Client: The target is an Activator of Hsp90 ATPase homologue 1/2-like C-terminal domain-containing protein from Actinomycetota, possibly just one domain of it: MTVGRSKDAGWMIGVSETVASPVATVWDFMLSQDGLATWLGGDVTLQPEKGAPYETADGTTGEVRGFREHDRVRLTWRPKDRAHESTIQFTVSAKGNKGDKTTLRFHQERLTGPEEREAQRVHWRGVLDTIVHKLGNRD

The starting design is a 91-residue minibinder: MSRRARRKLRLIKRRLRRLRRRIRRGADPAEAFREFIKFLQDNFAGDPQIDYLISALYRYYDDDDDPFEGIELEDLDEIEELFEAEFRRRR

This is the structural model for those sequences.
Amino acid sequence: MTVGRSKDAGWMIGVSETVASPVATVWDFMLSQDGLATWLGGDVTLQPEKGAPYETADGTTGEVRGFREHDRVRLTWRPKDRAHESTIQFTVSAKGNKGDKTTLRFHQERLTGPEEREAQRVHWRGVLDTIVHKLGNRD
Amino acid sequence: MSRRARRKLRLIKRRLRRLRRRIRRGADPAEAFREFIKFLQDNFAGDPQIDYLISALYRYYDDDDDPFEGIELEDLDEIEELFEAEFRRRR
């Protein structure tokens, strides 16, 4: 299958949505208290350095694997009730060339099979829909 | 495979041919591939098949600083096969 450098990624998923806001606006929300509580967990602040650990109020743990402002955050991720660590990433990228829209995307890899993949896809789709709703309701 | 799916696949394969040509002419493979990802997102936003395929590309070419830094011209054949297989699998 893959020739070259790819890691043992396992099963993976992605979901995305167009948000009618500039990249910086979507990025700031994703890292705000409200945004983090929605997709990662409460009472957390992510350090931008690779290897930095994090733990949320709900017991989700992991470490930062990538952090590039206005572009991506990549984390290892293990909620308290899960048997396996996985890797998640969100990206923001300009949609089109007018600067008024953003593609917000979640990616997850290192899942253990097709049933877990589908469950996680549904989970991240729900998270994404909530974020889009919250961004649409902001003043 | 549906008529709409065939059109999507044709468009994607056309873009992959352009990508191959650009790399052969000296374009940075990672830069060219980031433009391919943007093309997918701009044209197929929210499409579950495309979302999955983009994630597969991150999985295969992940790098801490730039997930596509290690991409090479010969990887494009495997990528095209991945897209073809996914489109045939979905009904």
């Amino acid at each position: 299958m893959t020739v070259g450098r790819s890691k043992d990624a396992g099963w993976m998923i992605g979901v995305s949505e167009t948000v009618a806001s500039p990249v910086a606006t979507v990025w700031d929300f994703m890292l705000s208290q409200d945004g983090l509580a929605t997709w990662l967990g409460g009472d957390v602040t992510l350090q931008p350095e690779k290897g930095a650990p994090y733990e949320t109020a709900d017991g989700t743990t992991g470490e930062v694997r990538g952090f590039r402002e206005h572009d991506r955050v990549r984390l290892t991720w293990r909620p308290k009730d899960r048997a396996h660590e996985s890797t998640i990433q969100f990206t923001v990228s300009a949609k089109g060339n007018k600067g008024d829209k953003t593609t917000l995307r979640f990616h997850q890899e290192r899942l253990t099979g097709p049933e877990e993949r589908e469950a996680q896809r549904v989970h991240w789709r729900g998270v994404l829909d909530t974020i889009v709703h919250k961004l649409g309701n902001r003043d | 495979m549906s008529r709409r799916a065939r059109r999507k696949l044709r468009l994607i394969k056309r873009r992959l041919r352009r990508l191959r040509r650009r790399i052969r002419r000296g374009a940075d493979p990672a830069e060219a591939f980031r433009e391919f990802i943007k093309f997918l997102q701009d044209n197929f936003a929210g499409d579950p098949q495309i979302d999955y395929l983009i994630s597969a590309l991150y999985r295969y070419y992940d790098d801490d600083d730039d997930p596509f830094e290690g991409i090479e011209l010969e990887d494009l054949d495997e990528i095209e096969e991945l897209f073809e297989a996914e489109f045939r699998r979905r009904r």

What does the site look like?

Consultant: It is mostly a face of beta strands, rich in arginine and bordered by loops. Binder helix 3 lies along target residues Met12 to Ser16 and against the target's Arg105 and His107. Helix 2 meets the target around Ser93 and Thr103, while an acidic binder loop faces the target's Lys50, Arg65 and Arg74. All the structures and outcomes we discuss are computed, not measured.

Client: True or false: giving the binder Q41M, D42N and P48E is predicted to cost it some binding.

Consultant: False; it gains predicted binding. On binder helix 2, Gln41 hydrogen-bonds to target Ser93, whereas Met41 lies across target Thr91, Ser93, Thr103 and Arg105. Binder position 42 trades a hydrogen bond to target Gly96 for bonds to target Ser93, Ala94, Lys95 and Thr103. Binder Glu48 has no steady partner, and binder Lys38 loses its hydrogen bonds. A closer fit of helix 2 is a plausible cause, though no substitution is isolated. All three carry forward in the current lead.

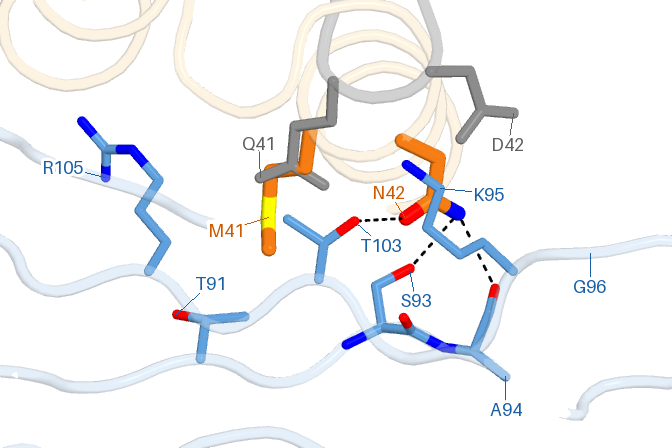
Q41M and D42N near target Ser93, Lys95 and Thr103, with old side chains gray, new ones orange and target residues blue. Here and below, any dashes link polar atoms that lie close in one sampled model; only those that persist from model to model count as bonds in the text.

Client: Would S55F, Y60M and D75L tighten or loosen the grip?

Consultant: Loosen it greatly, the predictions say. In the current lead, Ser55 on helix 3 hydrogen-bonds to the target's Ile13 backbone, Arg105 and His107, while binder Tyr60 and Asp75 contribute little or no contact. This candidate cannot be placed reliably, so I can only infer that phenylalanine, bulky and lacking a hydroxyl, suits the serine's spot poorly.

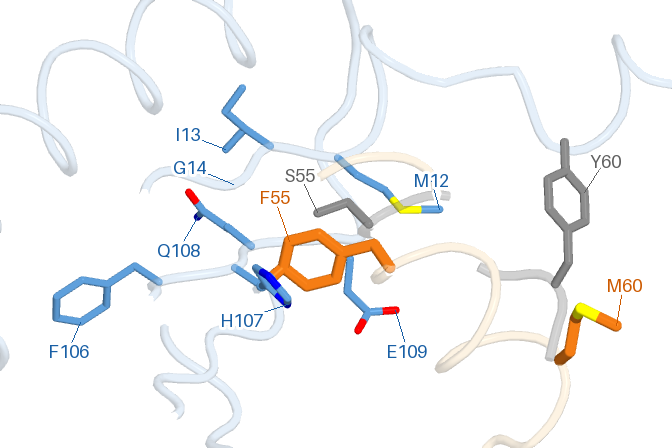
S55F and Y60M with target Met12, Ile13 and His107.

Client: Does the candidate with N42Q, S55P and D66E hold on more tightly?

Consultant: Seemingly not; its predicted grip is far looser. No trustworthy arrangement emerges to show what becomes of the hydrogen bonds of binder Asn42 and Ser55, or the salt bridge from binder Asp66 to target Arg68. Proline is a reasonable suspect, since it removes the hydroxyl and tends to disrupt helices.

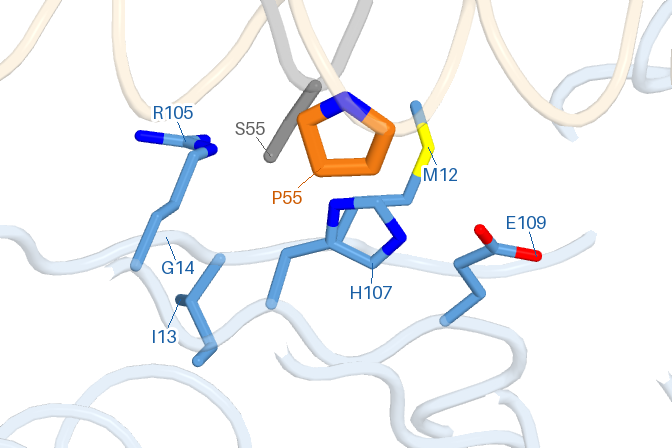
S55P with target Ile13, Arg105 and His107.

Client: Up, down or flat: binding after S55E, R59T and D64P?

Consultant: Down, steeply, as computed. The current lead rests Arg59 against target Ala9 and Met12 and pairs its Asp64 with target Arg74; the candidate's contacts are too uncertain to describe. Glutamate at 55 might seem to complement target Arg105, but it may simply be too long for the space.

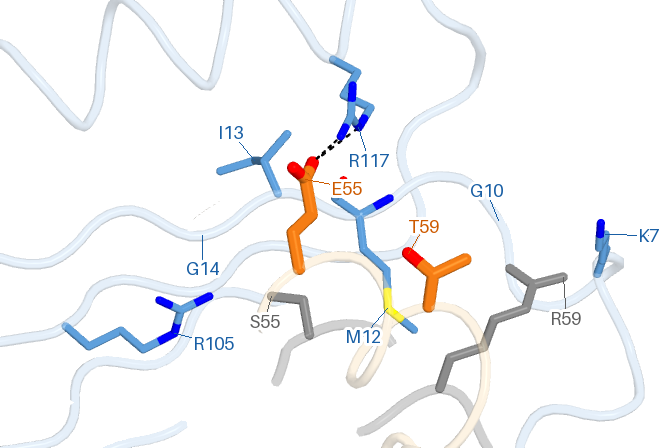
S55E and R59T with target Met12, Ile13 and Arg105.

Client: Tag the candidate with K38S, S55L and D75A: better, worse or tie.

Consultant: Worse, by a wide predicted margin. Binder Lys38 only grazes target Ser93, and binder Asp75 has no lasting contact, so suspicion falls on leucine, whose side chain cannot supply the serine's hydrogen bonds. Without a dependable structure, that remains an inference.

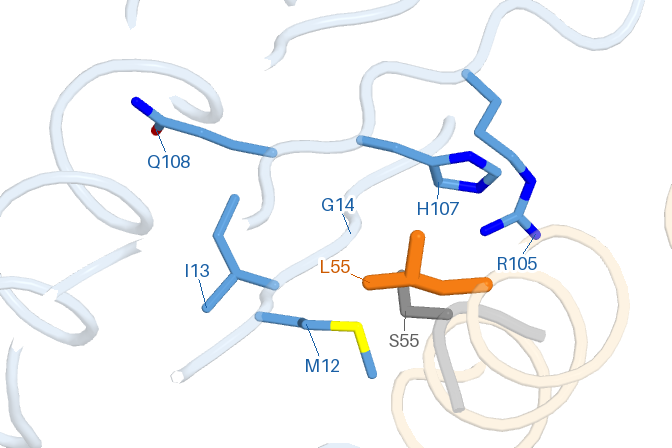
S55L with target Ile13, Gly14, Arg105 and His107.

Client: True or false: N42Q, P67V and E78N would cost some binding.

Consultant: True, predicted binding is lost. Binder Gln42 keeps hydrogen bonds to target Ser93 and Ala94 but drops those to target Lys95 and Thr103, suggesting that the longer amide fits less well. In the binder loop, Val67 also gives up proline's contact with target Arg72. Binder position 78 is unengaged either way.

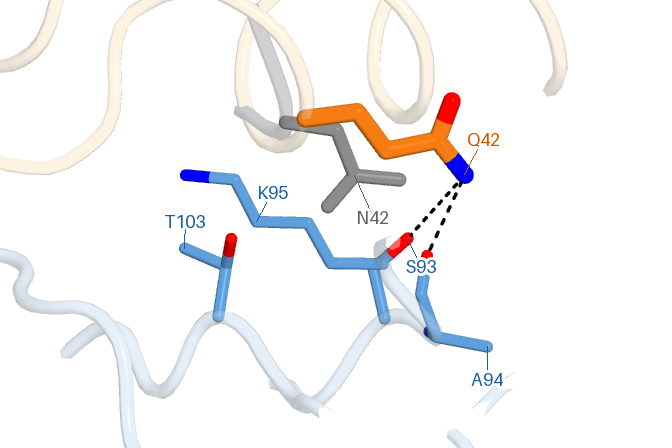
N42Q with target Ser93, Ala94, Lys95 and Thr103.

Client: Would D64E, D66W and D75Y tighten or loosen the grip?

Consultant: The modelled grip loosens a great deal. The binder loop loses its salt bridges from Asp64 to target Arg74 and from Asp66 to target Arg68. Binder Glu64 hardly reaches the target, although Trp66 settles against target Gly66, Phe67 and Arg68, and binder Tyr75 against target Thr2 and Gly4. Added aromatic contact apparently cannot replace charge pairing on this basic surface.

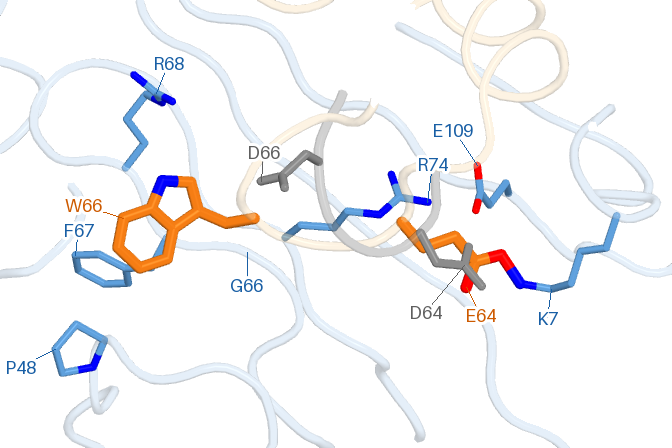
D64E and D66W with target Phe67, Arg68 and Arg74.

Client: Does the binder hold on more tightly with Y58D, D64N and E78R?

Consultant: Seemingly not; its computed grip loosens. On binder helix 3, Asp58 hydrogen-bonds to target Gln89 in place of the tyrosine's packing. Neutral binder Asn64 loses the salt bridge to target Arg74, and binder Arg78 finds no partner. The missing ring, the missing charge or both could be responsible.

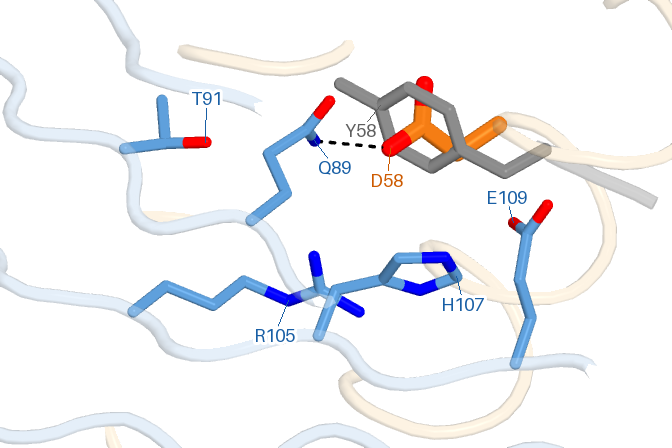
Y58D with target Gln89, Thr91 and His107.

Client: Up, down or flat after Y60R, D62N and E69F?

Consultant: Predicted binding is far down. The binder sits differently on the target. Its positions 60 and 62, marginal contacts in the current lead, now use their backbones to hydrogen-bond to target Arg105, and its Arg60 pairs with target Asp71. Binder Phe69 stays free. These new contacts seem a poor exchange for the original arrangement.

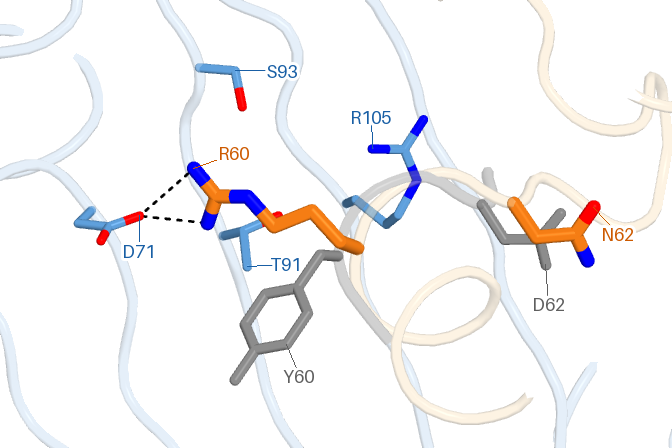
Y60R and D62N near target Asp71 and Arg105, with the old binder laid onto the new pose.

Client: Better, worse or tie for N42Y, Y60K and D75N?

Consultant: Worse, by prediction. Binder Tyr42 leans on target Lys95 and Gly96 but lacks asparagine's hydrogen bonds to target Ser93, Ala94 and Thr103. Contacts at binder positions 60 and 75 change little, so losing the small amide is the likeliest explanation.

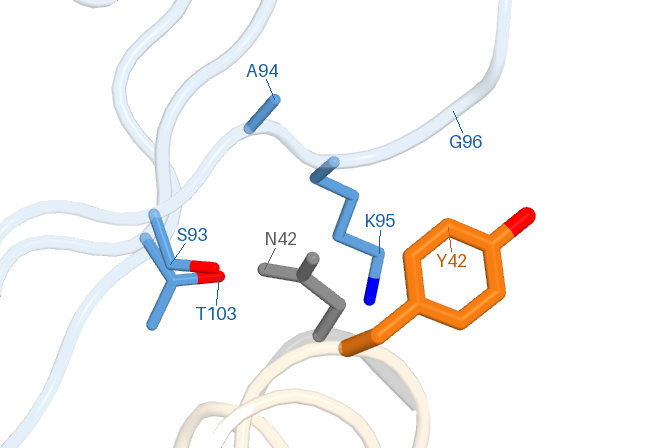
N42Y with target Ser93, Lys95, Gly96 and Thr103.

Client: True or false: A56M, Y58F and Y60F would cost some binding.

Consultant: False; predicted binding stays about the same. Binder Phe58 meets target Gln89 as tyrosine does, suggesting that the hydroxyl is dispensable. Binder Met56 and Phe60 turn glancing contacts into packing, on target Met12 and Ala9 respectively, without a net benefit. The current lead stays as it is.

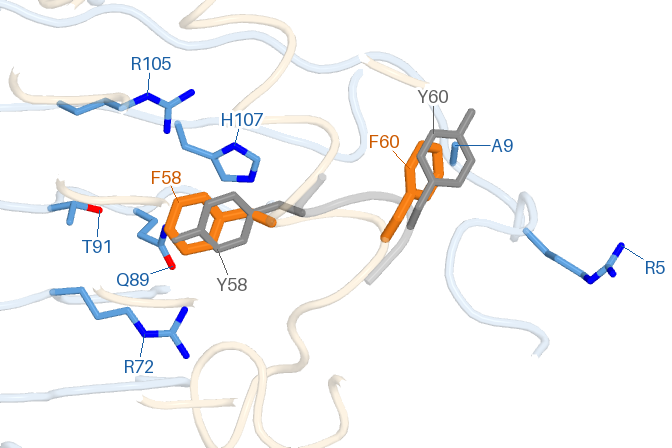
Y58F and Y60F with target Ala9 and Gln89.

Client: Would S55L, Y58I and Y61I tighten or loosen the grip?

Consultant: It is expected to loosen severely. The candidate has no convincing placement. It removes the hydroxyl of binder Ser55, the ring that meets target Gln89, and binder Tyr61, which skims the target's N-terminal stretch. The result fits a need for serine at 55, though the isoleucines may contribute.

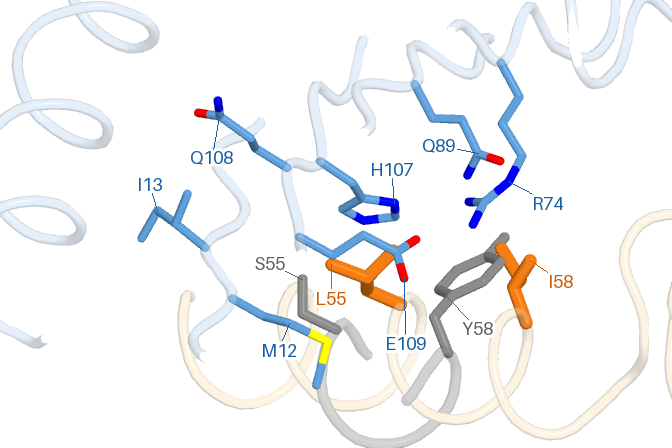
S55L and Y58I with target Ile13, Gln89 and His107.

Client: Does the candidate with R34D, S55L and R59F hold on more tightly?

Consultant: Seemingly not; its modelled grip is much weaker. Binder Leu55 presses against target Met12, Ile13 and His107 without serine's hydrogen bonds. Binder Gly46 and Asp51 also lose hydrogen bonds to target Ser16, as if added bulk shifts the helix. Binder Phe59 loses arginine's packing, and binder position 34 swaps one like-charged neighbor, target Arg68, for another, target Asp71.

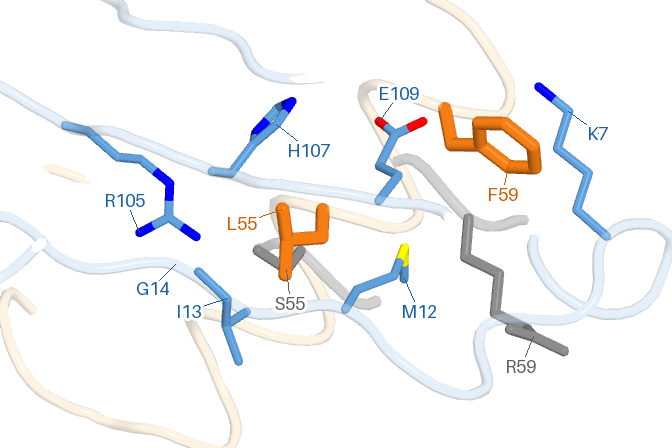
S55L and R59F with target Met12, Ile13 and His107.

Client: Up, down or flat: binding after N42K, D63Q and G70E?

Consultant: Down, in the predictions. Binder Lys42 merely brushes target Lys95, Gly96 and Thr103, and asparagine's hydrogen bonds are gone. A positive charge beside target Lys95 may also be unwelcome. Binder loop positions 63 and 70 make little or no contact before or after.

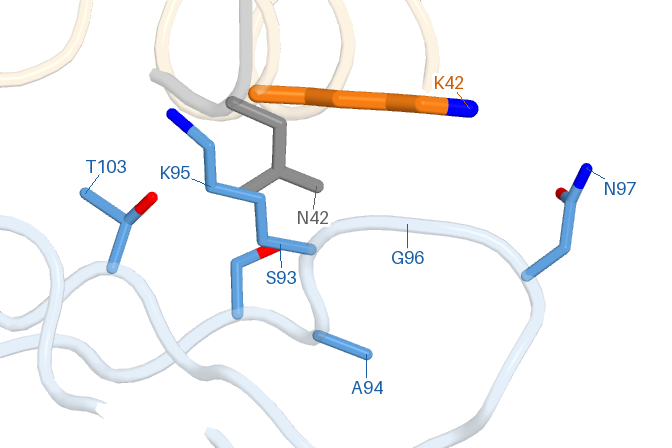
N42K with target Lys95, Gly96 and Thr103.

Client: Tag the candidate with A56Q, R59V and Y60W: better, worse or tie.

Consultant: Better, as computed. On binder helix 3, Gln56 rests on target Met12, which alanine scarcely reaches. Binder Val59 keeps contact with that methionine and exchanges target Ala9 for Glu109, while binder Trp60 lies against target Lys7. Binder Ser55 adds a hydrogen bond to the target's Gly14 backbone. Snugger packing and less positive charge near a basic surface may both help, but the credit cannot be divided. All three substitutions join the current lead.

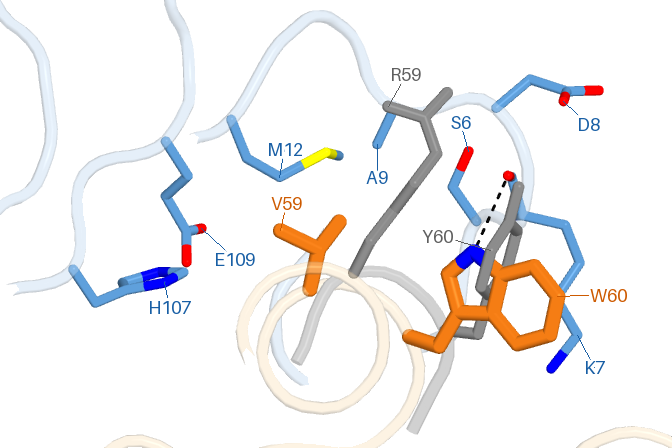
R59V and Y60W with target Lys7, Met12 and Glu109.

Client: True or false: A45G, Y52F and E78K would cost some binding.

Consultant: True, and the predicted loss is large. Binder Tyr52 packs against target Met12 and Arg117, which phenylalanine only skims. Binder Glu78, on helix 4, pairs with target Lys7 in the current lead, and lysine breaks that salt bridge. Gly45 may make its binder loop floppier, and nearby binder Asn42 loses hydrogen bonds to target Ser93 and Ala94. Any of these could matter.

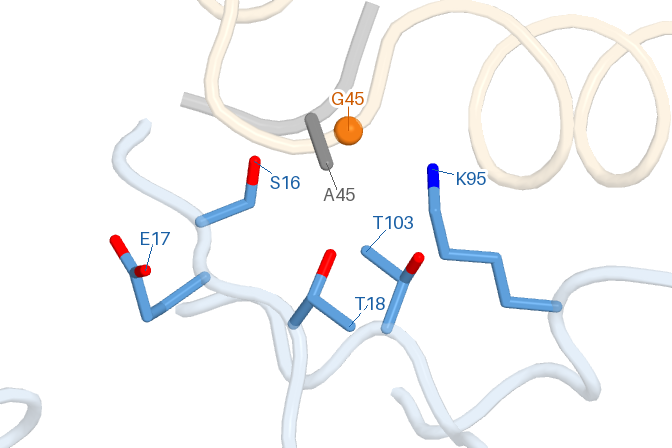
A45G with target Ser16, Lys95 and Thr103.

Client: Which design comes out best overall?

Consultant: The one carrying Q41M, D42N, P48E, A56Q, R59V and Y60W. It is predicted to bind far better than the start, with a confidently modelled interface: MSRRARRKLRLIKRRLRRLRRRIRRGADPAEAFREFIKFLMNNFAGDEQIDYLISQLYVWYDDDDDPFEGIELEDLDEIEELFEAEFRRRR

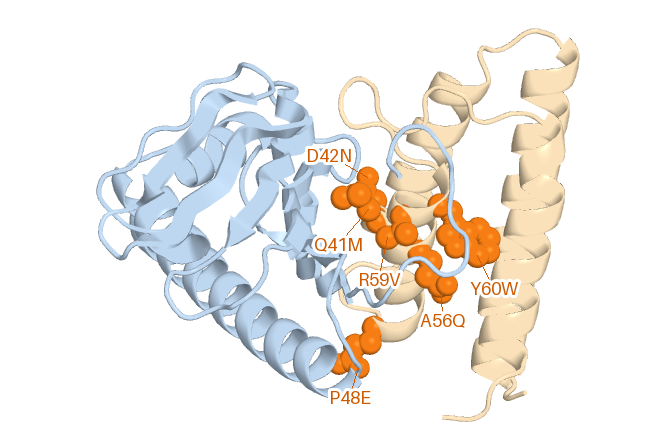
The whole final complex, with the target pale blue, the binder pale orange and side chains that differ from the start as orange spheres.

Client: So what does this target want from a binder?

Consultant: The predictions favor short polar side chains at the center of helix 3. Binder Asp51 bonds to target Ser16 and Arg105, and binder Ser55 to target Ile13, Gly14, Arg105 and His107. Every candidate replacing that serine fares far worse, though always with other substitutions present. Around this center they favor packing: binder Tyr52, Gln56 and Val59 on target Met12, a ring at binder position 58 on target Gln89, and binder Trp60 on target Lys7.

On binder helix 2, they favor Met41 across the target's strands and Asn42, whose compact amide seems to suit target Ser93, Ala94 and Thr103 better than glutamine, tyrosine or lysine does. They also favor acidic binder residues facing the target's positive charges: Asp62, Asp64, Asp65 and Asp66 toward the target's Lys50, Arg65, Arg68, Arg72 and Arg74, binder Glu48 toward target Arg121, and binder Glu78 toward target Lys7. They argue against bulk or proline at binder position 55, longer side chains at 42, and trading the loop's salt bridges for aromatic contact.